# An antibody Fv against a helical face of YojE

The site on YojE, a protein from Bacillaceae, posed a problem of mixed chemistry: its helices set greasy leucines beside lysine, histidine and acidic side chains. A binder had to cover the hydrocarbon without burying polar groups that had no partner. All structures and binding outcomes here were computed, and none was measured.

Target sequence: MNISELLASYRSLWINRKLPVEDGEEKTLLQAIKKDLKDELTHPRLRKNSADKFLAATKRIMNSSLEDNVKLHLIKLHLLVLDEVKDK

Starting Fv: VH: EVQLVESGGGVVQPGGSLRLSCVASGFTFSKYGMNWVRQAPGKGLEWVAFVSYDGKRKYYAESVRGRFTISRDDSKNTVFLQMDSLRPEDTAIYYCAKPKGEGILSFLVAYFDHWGQGTLVTVSS VL: QSALTQPASVSGSPGQSITISCTGTTSDVGAAAPASWYQQHPGKAPKAIIFDVSKRPSGISNRFSGSKFGNTASLTISGLQAEDEADYYCAAVIIEIPLLFGGGTKVTVL

The two are predicted to dock like this:
């Protein structure tokens, strides 16, 4: 599996989000996950913490029609980004 | 042709330290995460450590966490394993291993398409 | 014990086909089915022979084939030859680490 396929799989989790590639597909994917885990699309006073967002993302991935190996890779990627945003 | 050449193995006493090196050639080293895998005498393979392509992410097997440090120097095409507080159970051949996938894929879908010859570390009791 | 179960040994005669199984336990959270296989001759480094379940790296004989069903991957060696006598390791991607190895299978050619 390559980065294009992984980004396409991530896009499939959403019905109303566009993910235009600006500086390459890996950066696009990582920035999208980071923005989601930081809840950046929500008004600052209503934002959930990154752990709650990670749980929601994991549920979204597990409930999808993606193949199990793709689900695993997306969850690994979310965990990697979560570690980054939790002051590690 | 991809080549990985490990060095720095030897005999040390328990509690001692060693630094392993792996010099890479035949691919764009800065695009790949790198791994150390070990094999105790007569035993199977055990993944030990990973460093991401940009050097920012490092992961360790629980058995070595806090004692071993992986690092890289892209100017020398070299990955290192600093091994401190060595124990008899760390006795093994240590292999450098290259994943097939580059960038973030080095960690996500890791399988190792090239291996070095290994370097022997013996921790005598 | 490894979370990936392989038989300790498998043997066959020249020209036969043999199959090595590798099973992930369902109790291990985050384990995927094994997807890669490594051959190791005595005193040598491991060599990748199968990736992505069934794909062969360049230079690997088509006598080596891989498959999966459920949590079990299989490596088949057809037309068994003396040089196939080696240890074989399966490996799986899991959440916590890049790669988890099975315990290995010694193949003996009789």
């Amino acid at each position: 599996m390559n980065i294009s396929e992984l980004l396409a799989s991530y896009r499939s989790l959403w019905i109303n989000r566009k993910l235009p590639v600006e500086d390459g597909e890996e950066k696009t994917l990582l920035q999208a996950i980071k923005k989601d885990l930081k809840d950046e699309l929500t008004h600052p006073r209503l934002r959930k913490n990154s752990a709650d967002k990670f749980l929601a993302a994991t549920k979204r991935i597990m409930n999808s029609s993606l193949e199990d190996n793709v689900k695993l890779h997306l969850i690994k990627l979310h965990l990697l980004v979560l570690d980054e945003v939790k002051d590690k | 042709e991809v080549q990985l050449v490990e060095s720095g193995g030897g005999v040390v006493q328990p509690g001692g330290s060693l630094r392993l090196s792996c010099v890479a050639s035949g691919f764009t080293f800065s695009k790949y995460g790198m791994n150390w895998v070990r094999q105790a005498p007569g035993k199977g393979l055990e993944w030990v450590a990973f460093v991401s392509y940009d050097g920012k992410r490092k992961y360790y097997a629980e058995s070595v966490r806090g004692r071993f440090t992986i690092s890289r120097d892209d100017s020398k095409n070299t990955v290192f394993l600093q091994m401190d507080s060595l124990r008899p159970e760390d006795t093994a051949i240590y292999y450098c291993a290259k994943p097939k996938g580059e960038g973030i894929l080095s960690f996500l879908v890791a399988y190792f398409d090239h291996w070095g010859q290994g370097t022997l570390v013996t921790v005598s009791s | 014990q490894s979370a990936l179960t392989q038989p300790a040994s498998v043997s066959g005669s020249p020209g036969q086909s043999i199959t090595i199984s590798c099973t992930g336990t369902t109790s291990d959270v985050g384990a995927a089915a094994p997807a890669s296989w490594y051959q190791q001759h005595p005193g040598k480094a491991p060599k990748a022979i199968i990736f992505d379940v069934s794909k062969r790296p360049s230079g690997i004989s088509n006598r080596f084939s891989g498959s999966k069903f459920g949590n079990t991957a299989s490596l088949t060696i057809s037309g068994l030859q003396a040089e196939d006598e080696a240890d074989y390791y399966c490996a799986a991607v899991i959440i916590e680490i890049p790669l988890l190895f099975g315990g290995g299978t010694k193949v003996t050619v009789l």

Binder residues carry H: for the heavy chain or L: for the light, numbered sequentially along each chain. Unprefixed residues are the target's.

At the start, CDR-H3 lay across Asn2, Glu26, His73, Lys76, Leu77 and Leu80. CDR-H2 reached Glu26, Leu80 and Glu84, while CDR-L3 met Leu72 and Lys76. Each step altered the running best and was compared with it.

## CDR-H3 near the target's N-terminus

Step 1. Following H:Leu105Tyr and L:Gly30Lys, the complex was predicted to be far less stable. H:Leu105 had rested against Asn2, whereas L:Gly30, in CDR-L1, had no consistent contact. The variant could not be placed reliably, so the contacts did not distinguish added bulk at one position from added charge at the other. The starting design was kept.

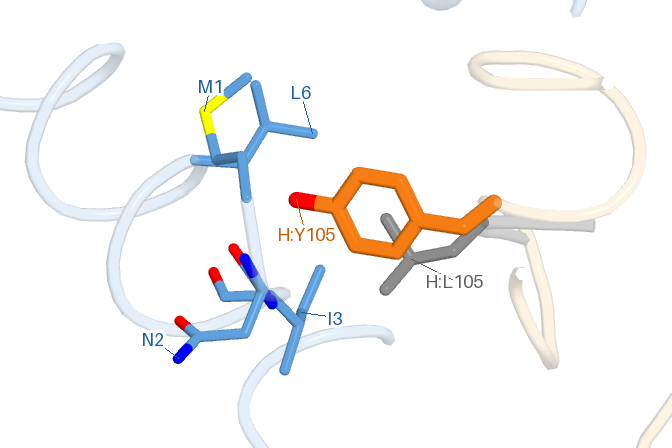
H:Leu105Tyr beside Met1, Asn2, Ile3 and Leu6, with the old side chain gray, the new one orange and target residues blue. The close-ups each come from a single predicted structure, whose polar contacts are dashed; only those that persist from model to model count as bonds in the text.

Step 2. It seemed that H:Leu105Asn with H:Leu108Tyr left predicted affinity much lower. H:Leu108 had lain against Lys76 and Leu77 and hydrogen-bonded to His73 through its backbone. No trustworthy pose emerged, but trading two leucines for a polar amide and a large phenol may have spoiled the loop's nonpolar fit. Neither was retained.

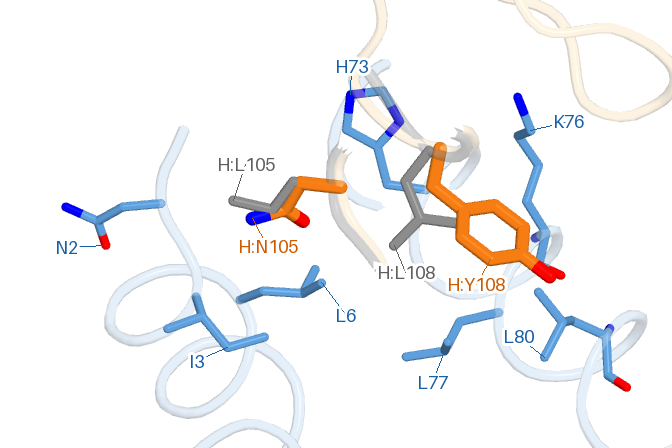
H:Leu108Tyr and H:Leu105Asn, laid onto the earlier pose, near Asn2, Ile3, His73, Lys76 and Leu77.

## CDR-L3 and the helix from Leu72 to Glu84

Step 3. Judged against the running best, L:Ile94Asn with L:Ile95Leu conferred improved predicted binding. L:Asn94 kept the backbone hydrogen bond to Lys76, which needed no particular side chain. L:Leu95 still met Leu72 and now also lay against Lys76. Leucine branches farther from the backbone than isoleucine, which may have helped it reach the lysine's hydrocarbon stem, though neither replacement was tested alone. Both were carried forward.

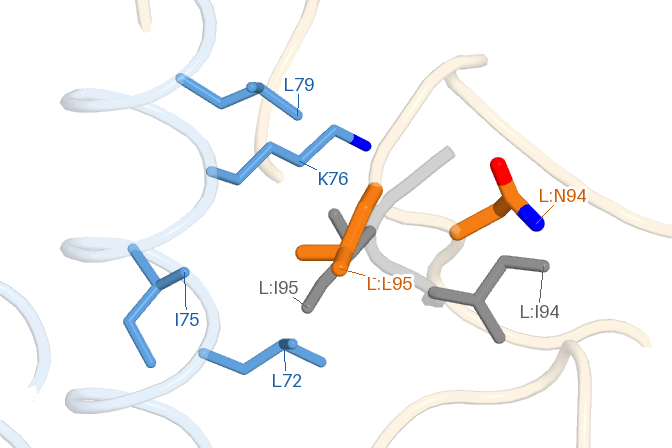
L:Ile95Leu and L:Ile94Asn with Leu72, Ile75, Lys76 and Leu79.

Step 4. Following H:Arg57His, H:Gly101Ala, H:Phe107Tyr and L:Val93Glu, the modelled complex was more stable. L:Glu93 exchanged valine's contact with Leu72 for contact and a hydrogen bond with His73, a natural partner for a carboxylate. H:His57 gave up arginine's salt bridge to Glu84 but still touched that residue and Leu80. H:Tyr107 kept phenylalanine's contacts with Lys76 and Leu80, and H:Ala101, like the glycine, made no lasting contact.

Elsewhere, H:Ile104 engaged Leu80, H:Leu105 reached Ile3 and the H:Leu108 backbone bonded to His73, while H:Tyr53 lost its packing against Glu26. The gain could not be assigned to one replacement, and all four entered the running best.

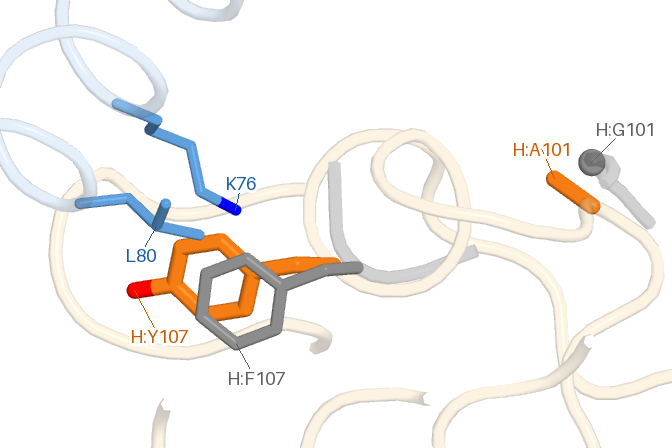
H:Phe107Tyr and H:Gly101Ala with Lys76 and Leu80.

Step 5. It appeared that L:Leu95Val with L:Ile97Leu left computed affinity lower. By now L:Leu95 spanned Leu72, Ile75, Lys76 and Leu79, but valine reached only Leu72. Position L:97 merely grazed Lys76 with either side chain. The shorter reach of valine was the likelier cause, despite a new backbone hydrogen bond from H:Leu108 to Lys76. The pair was dropped.

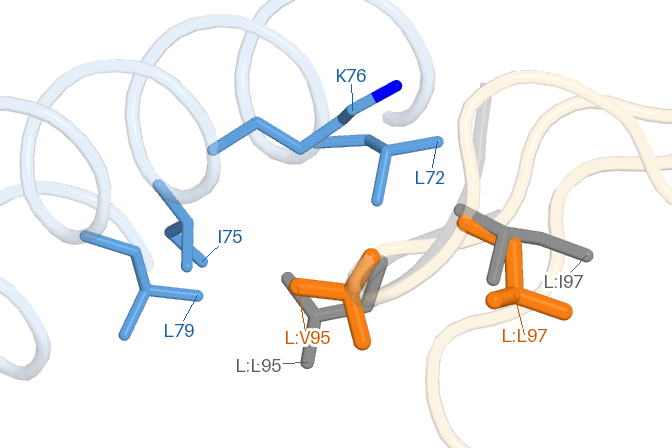
L:Leu95Val and L:Ile97Leu with Leu72, Ile75, Lys76 and Leu79.

## CDR-H3 between Glu26 and His73

Step 6. Against the running best, H:Ile104Tyr with L:Pro98Trp conferred greatly diminished predicted binding. Tyrosine kept the backbone hydrogen bond and packing at Glu26, but left Leu77 and Leu80 for Leu30, suggesting that the ring did not fit isoleucine's place. L:Trp98 only brushed Lys76, as proline had. H:Tyr53 lost its hydrogen bond to Glu26 and H:Tyr107 its packing against Lys76. A new salt bridge from L:Glu93 to Lys76 apparently did not compensate, and the variant was discarded.

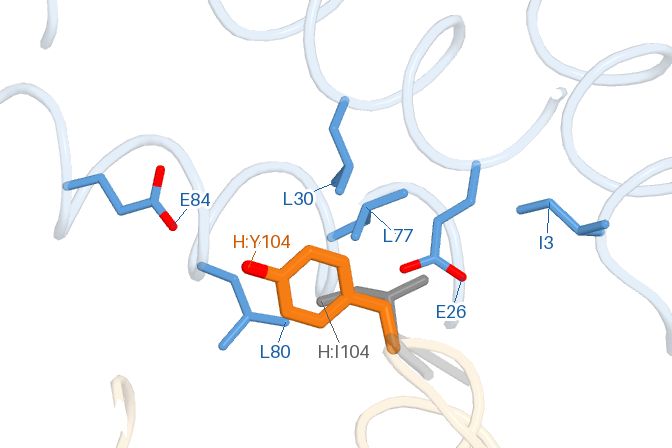
H:Ile104Tyr among Glu26, Leu30, Leu77 and Leu80.

Step 7. Following H:Leu108Phe, L:Glu93Gly, L:Ile97Met and L:Pro98Glu, the complex was computed to be much less stable. H:Leu108 and L:Glu93 had both engaged His73, while the other two sat at the fringe of Lys76. Glycine removed the carboxylate that bonded to His73, a plausible cost, but without a dependable pose the cause stayed open. None was kept.

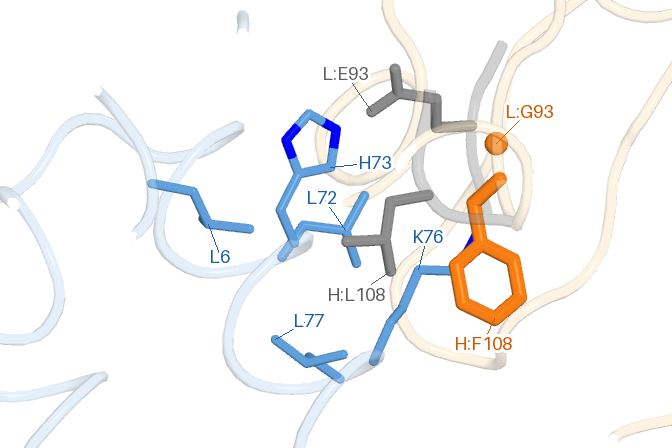
H:Leu108Phe and L:Glu93Gly, laid onto the earlier pose, with Leu72, His73, Lys76 and Leu77.

Step 8. It seemed that H:Gly103Arg, H:Ile104Leu, H:Leu108Met and L:Leu95Ser left predicted affinity far lower. Arginine put bulk where glycine had skimmed Glu26, and the other replacements altered the residues covering much of the helix from Leu72 to Leu80. Serine was probably too small and polar for the patch under L:Leu95, although the pose was too uncertain to confirm this. The running best stood.

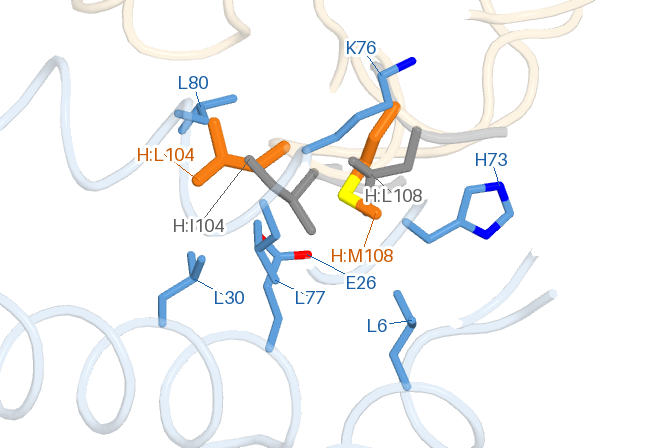
H:Leu108Met and H:Ile104Leu with Glu26, His73, Lys76, Leu77 and Leu80.

Step 9. Judged against the running best, H:Ile104Gln, L:Glu93Gln, L:Asn94Trp and L:Ile97Asp conferred much weaker modelled binding. A polar amide replaced the isoleucine against Leu77 and Leu80, and the partner of His73 lost its charge. The other two added bulk and negative charge to the stretch of CDR-L3 beside Lys76. No reliable placement was found to separate these effects, and all were set aside.

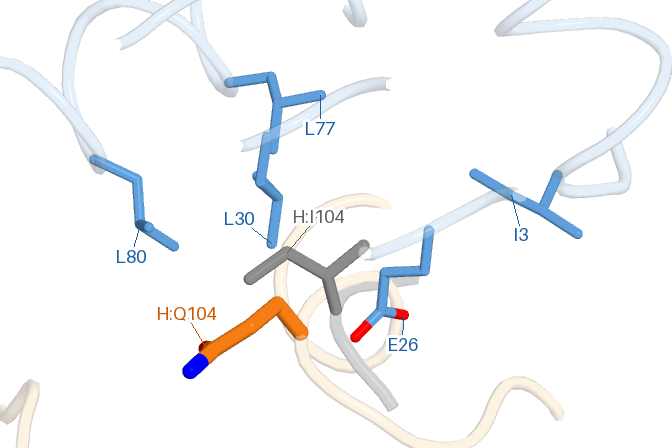
H:Ile104Gln with Glu26, Leu30, Leu77 and Leu80.

Step 10. Following H:Leu105Phe, H:Leu108Pro, L:Ile97Arg and L:Pro98Gly, the predicted complex was far less stable. Phenylalanine enlarged the residue against Asn2 and Ile3. Proline, which restricts the backbone and lacks an amide hydrogen, replaced a residue whose backbone bonded to His73. Near Lys76, arginine added like charge and glycine added flexibility. Any of these might have mattered, as the pose was unresolved. None went forward.

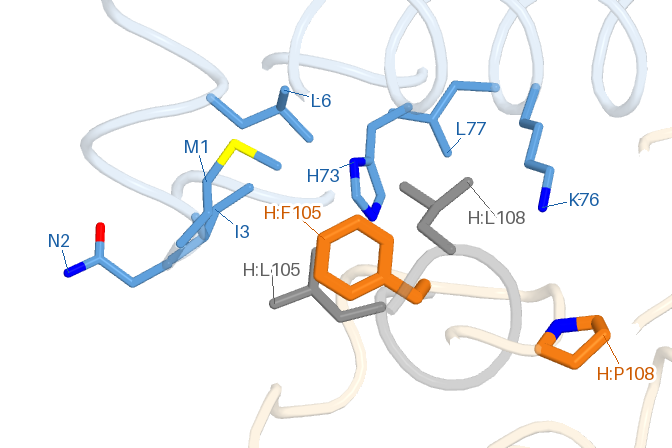
H:Leu105Phe and H:Leu108Pro with Asn2, Ile3, His73, Lys76 and Leu77.

Step 11. It appeared that H:Gly103Asp, H:Tyr107Phe, H:Leu108Phe and L:Pro98Val left computed affinity much lower. H:Asp103 brought negative charge close to Glu26, which probably repelled it. H:Phe108 still covered His73, Lys76 and Leu77 but lost the backbone bond to His73. H:Phe107 kept only Leu80, and L:Val98 lost proline's faint contact with Lys76. Phenylalanine at H:107 had bonded to Lys76 in earlier designs, so the missing hydroxyl alone was an unlikely explanation. The set was dropped.

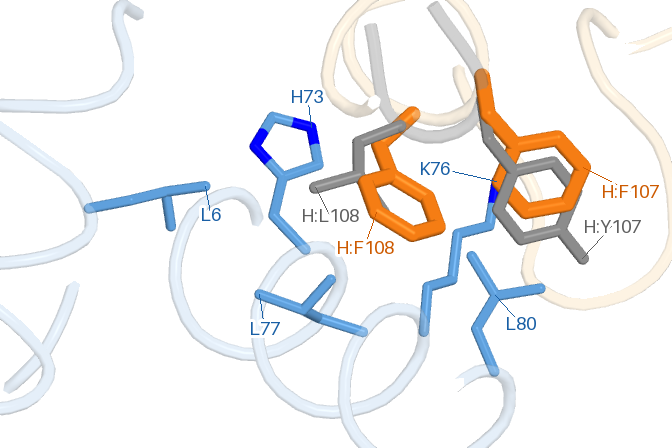
H:Leu108Phe and H:Tyr107Phe with His73, Lys76, Leu77 and Leu80.

## CDR-H2, the CDR3 loops and the site's polar residues

Step 12. Relative to the running best, H:His57Arg with L:Glu93Asp conferred diminished predicted binding. Arginine restored the salt bridge to Glu84 and stayed against Leu80. Aspartate kept the hydrogen bond to His73 but leaned on Leu72 instead, and H:Leu108 also lost its packing against His73. The shorter acid may have loosened the fit around the histidine by more than the salt bridge repaid. Neither was adopted.

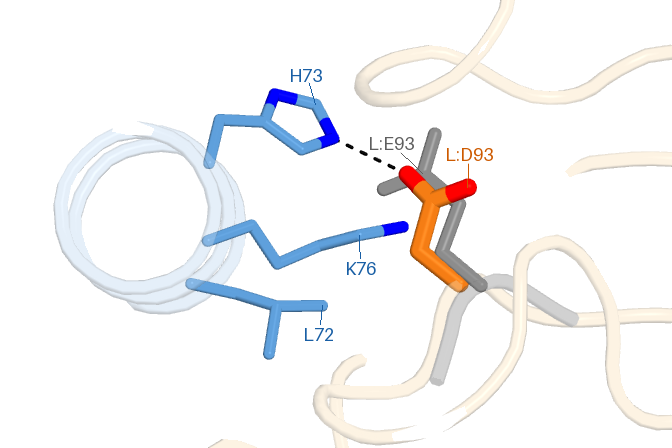
L:Glu93Asp with Leu72, His73 and Lys76.

Step 13. Following H:Tyr107Ser and L:Glu93Asp, the modelled complex was less stable. Serine hardly reached Lys76 and Leu80, which the ring had covered, and the position's backbone bond to Lys76 disappeared. Aspartate bonded to His73 without lying against it. H:Leu108 let go of His73 and bonded to Lys76 instead, and L:Leu95 lost Ile75. H:His57 gained a hydrogen bond to the Leu80 backbone and H:Tyr59 settled against Leu80, but this apparently did not offset the losses. The running best was unchanged.

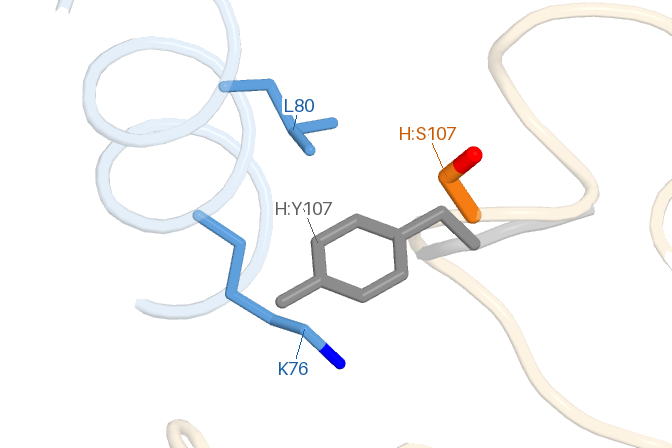
H:Tyr107Ser with Lys76 and Leu80.

Step 14. It seemed that H:Tyr59Glu with H:Leu108Val left predicted affinity lower. H:Tyr59 had hydrogen-bonded to Asp83, whereas glutamate set one acid beside another. Valine still touched His73, Lys76 and Leu77 but lost the backbone bond to His73, even as H:Val109 came against that residue. Repulsion and the lost bonds could each have contributed. Both replacements were discarded.

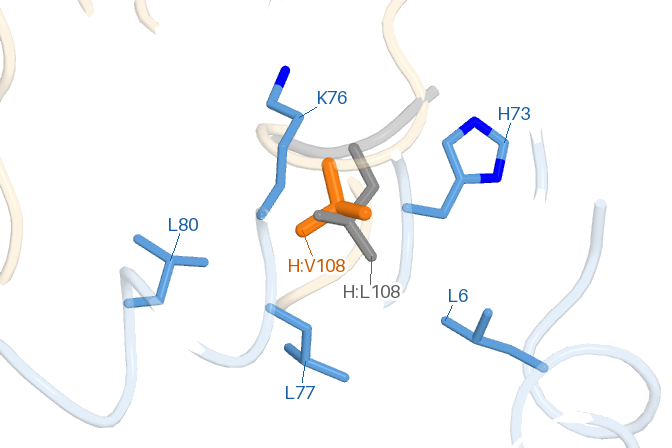
H:Leu108Val with His73, Lys76, Leu77 and Leu80.

Step 15. Judged against the running best, H:Ala110Gly with L:Ile97Gln conferred improved computed binding. Isoleucine had only grazed Lys76, but L:Gln97 formed a backbone hydrogen bond to it. Position H:110 had no stable target contact before or after. Because the new bond used the main chain, a small adjustment of loop shape was a reasonable inference, and either replacement could have caused it. Both were carried forward.

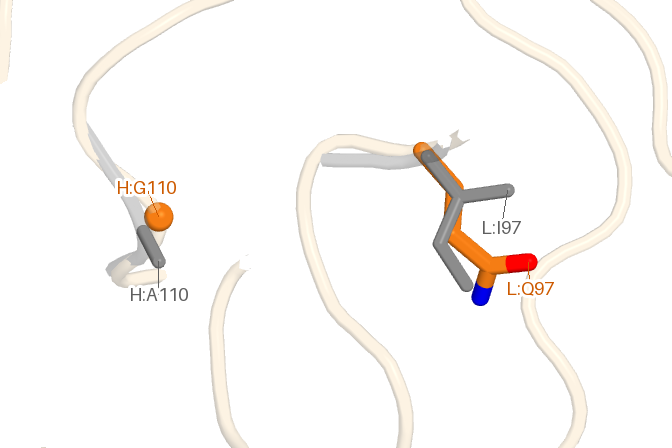
L:Ile97Gln and H:Ala110Gly, with no target residue close enough to be drawn.

Step 16. Following H:Tyr53Lys and L:Glu93Asp, the complex was predicted to be less stable. Tyrosine had both lain against Glu26 and hydrogen-bonded to it, while lysine, despite its complementary charge, scarcely reached it. Aspartate again kept its bond to His73 while both it and H:Leu108 lost packing there, and the H:Leu108 backbone gained a bond to Lys76. That loss of packing accompanied every L:Glu93Asp variant, although the replacement was never tested alone. The pair was not kept.

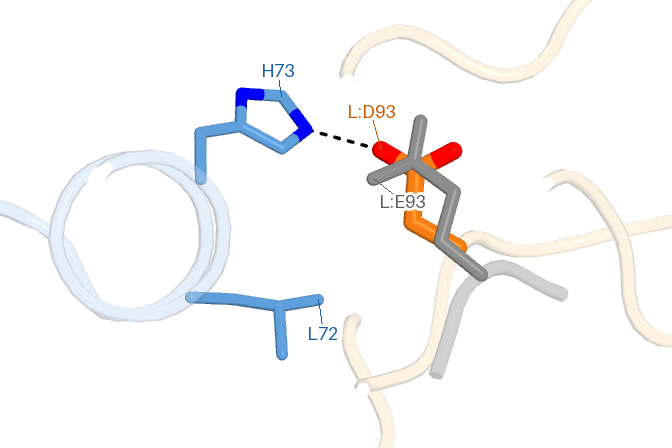
L:Glu93Asp with Leu72 and His73.

Step 17. It appeared that H:Tyr53Trp with H:Tyr107Arg left predicted affinity far lower. Tryptophan removed the hydroxyl available to Glu26, and arginine put positive charge where a ring had lain against Lys76. Both were plausible liabilities, but the variant had no credible pose in which to check them. The running best was retained.

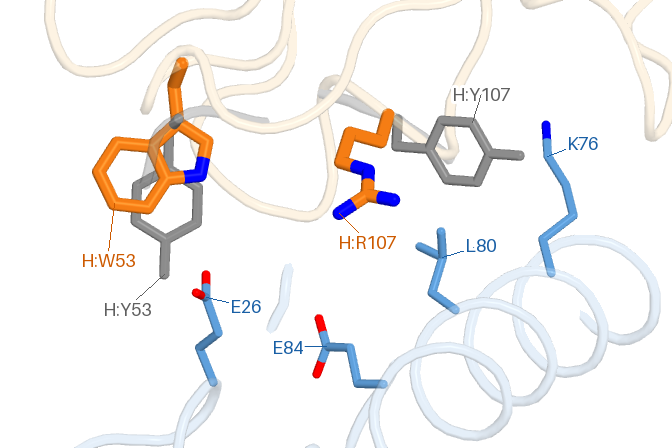
H:Tyr107Arg and H:Tyr53Trp with Glu26, Lys76, Leu80 and Glu84.

## The whole interface

The best design overall came from step 15. It carried H:Arg57His, H:Gly101Ala, H:Phe107Tyr, H:Ala110Gly, L:Val93Glu, L:Ile94Asn, L:Ile95Leu and L:Ile97Gln. It was predicted to bind far better than the start, with moderate confidence in the modelled interface.

Final Fv: VH: EVQLVESGGGVVQPGGSLRLSCVASGFTFSKYGMNWVRQAPGKGLEWVAFVSYDGKHKYYAESVRGRFTISRDDSKNTVFLQMDSLRPEDTAIYYCAKPKAEGILSYLVGYFDHWGQGTLVTVSS VL: QSALTQPASVSGSPGQSITISCTGTTSDVGAAAPASWYQQHPGKAPKAIIFDVSKRPSGISNRFSGSKFGNTASLTISGLQAEDEADYYCAAENLEQPLLFGGGTKVTVL

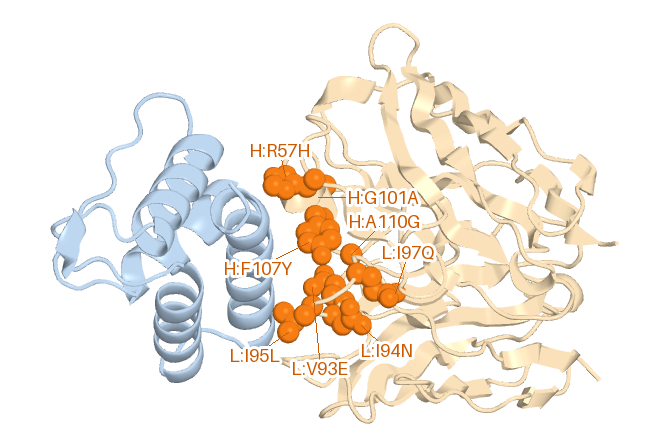
The whole final complex, with the target pale blue, the binder pale orange and side chains that differ from the start as orange spheres.

Replacements always came in groups, so the preferences at single positions remained inferences. The predictions favored medium-sized aliphatic side chains across the center: H:Ile104 at Glu26 and Leu80, H:Leu105 at Asn2 and Ile3, H:Leu108 at His73, Lys76 and Leu77, and L:Leu95 at Leu72 and Ile75. They favored a ring at H:107 against Lys76, tyrosine at H:53 to bond with Glu26, and the full length of glutamate at L:93 for His73. Histidine served at H:57 without a salt bridge.

Backbone hydrogen bonds completed the modelled interface, from H:104 to Glu26, from H:108 to His73, and from H:107, L:94 and L:97 to Lys76. The predictions favored preserving the loop shapes behind those bonds. They disfavored variants with aromatic or polar replacements at H:104, H:105 or H:108, shorter side chains at L:93, L:95, H:107 or H:108, and acids placed beside Glu26 or Asp83.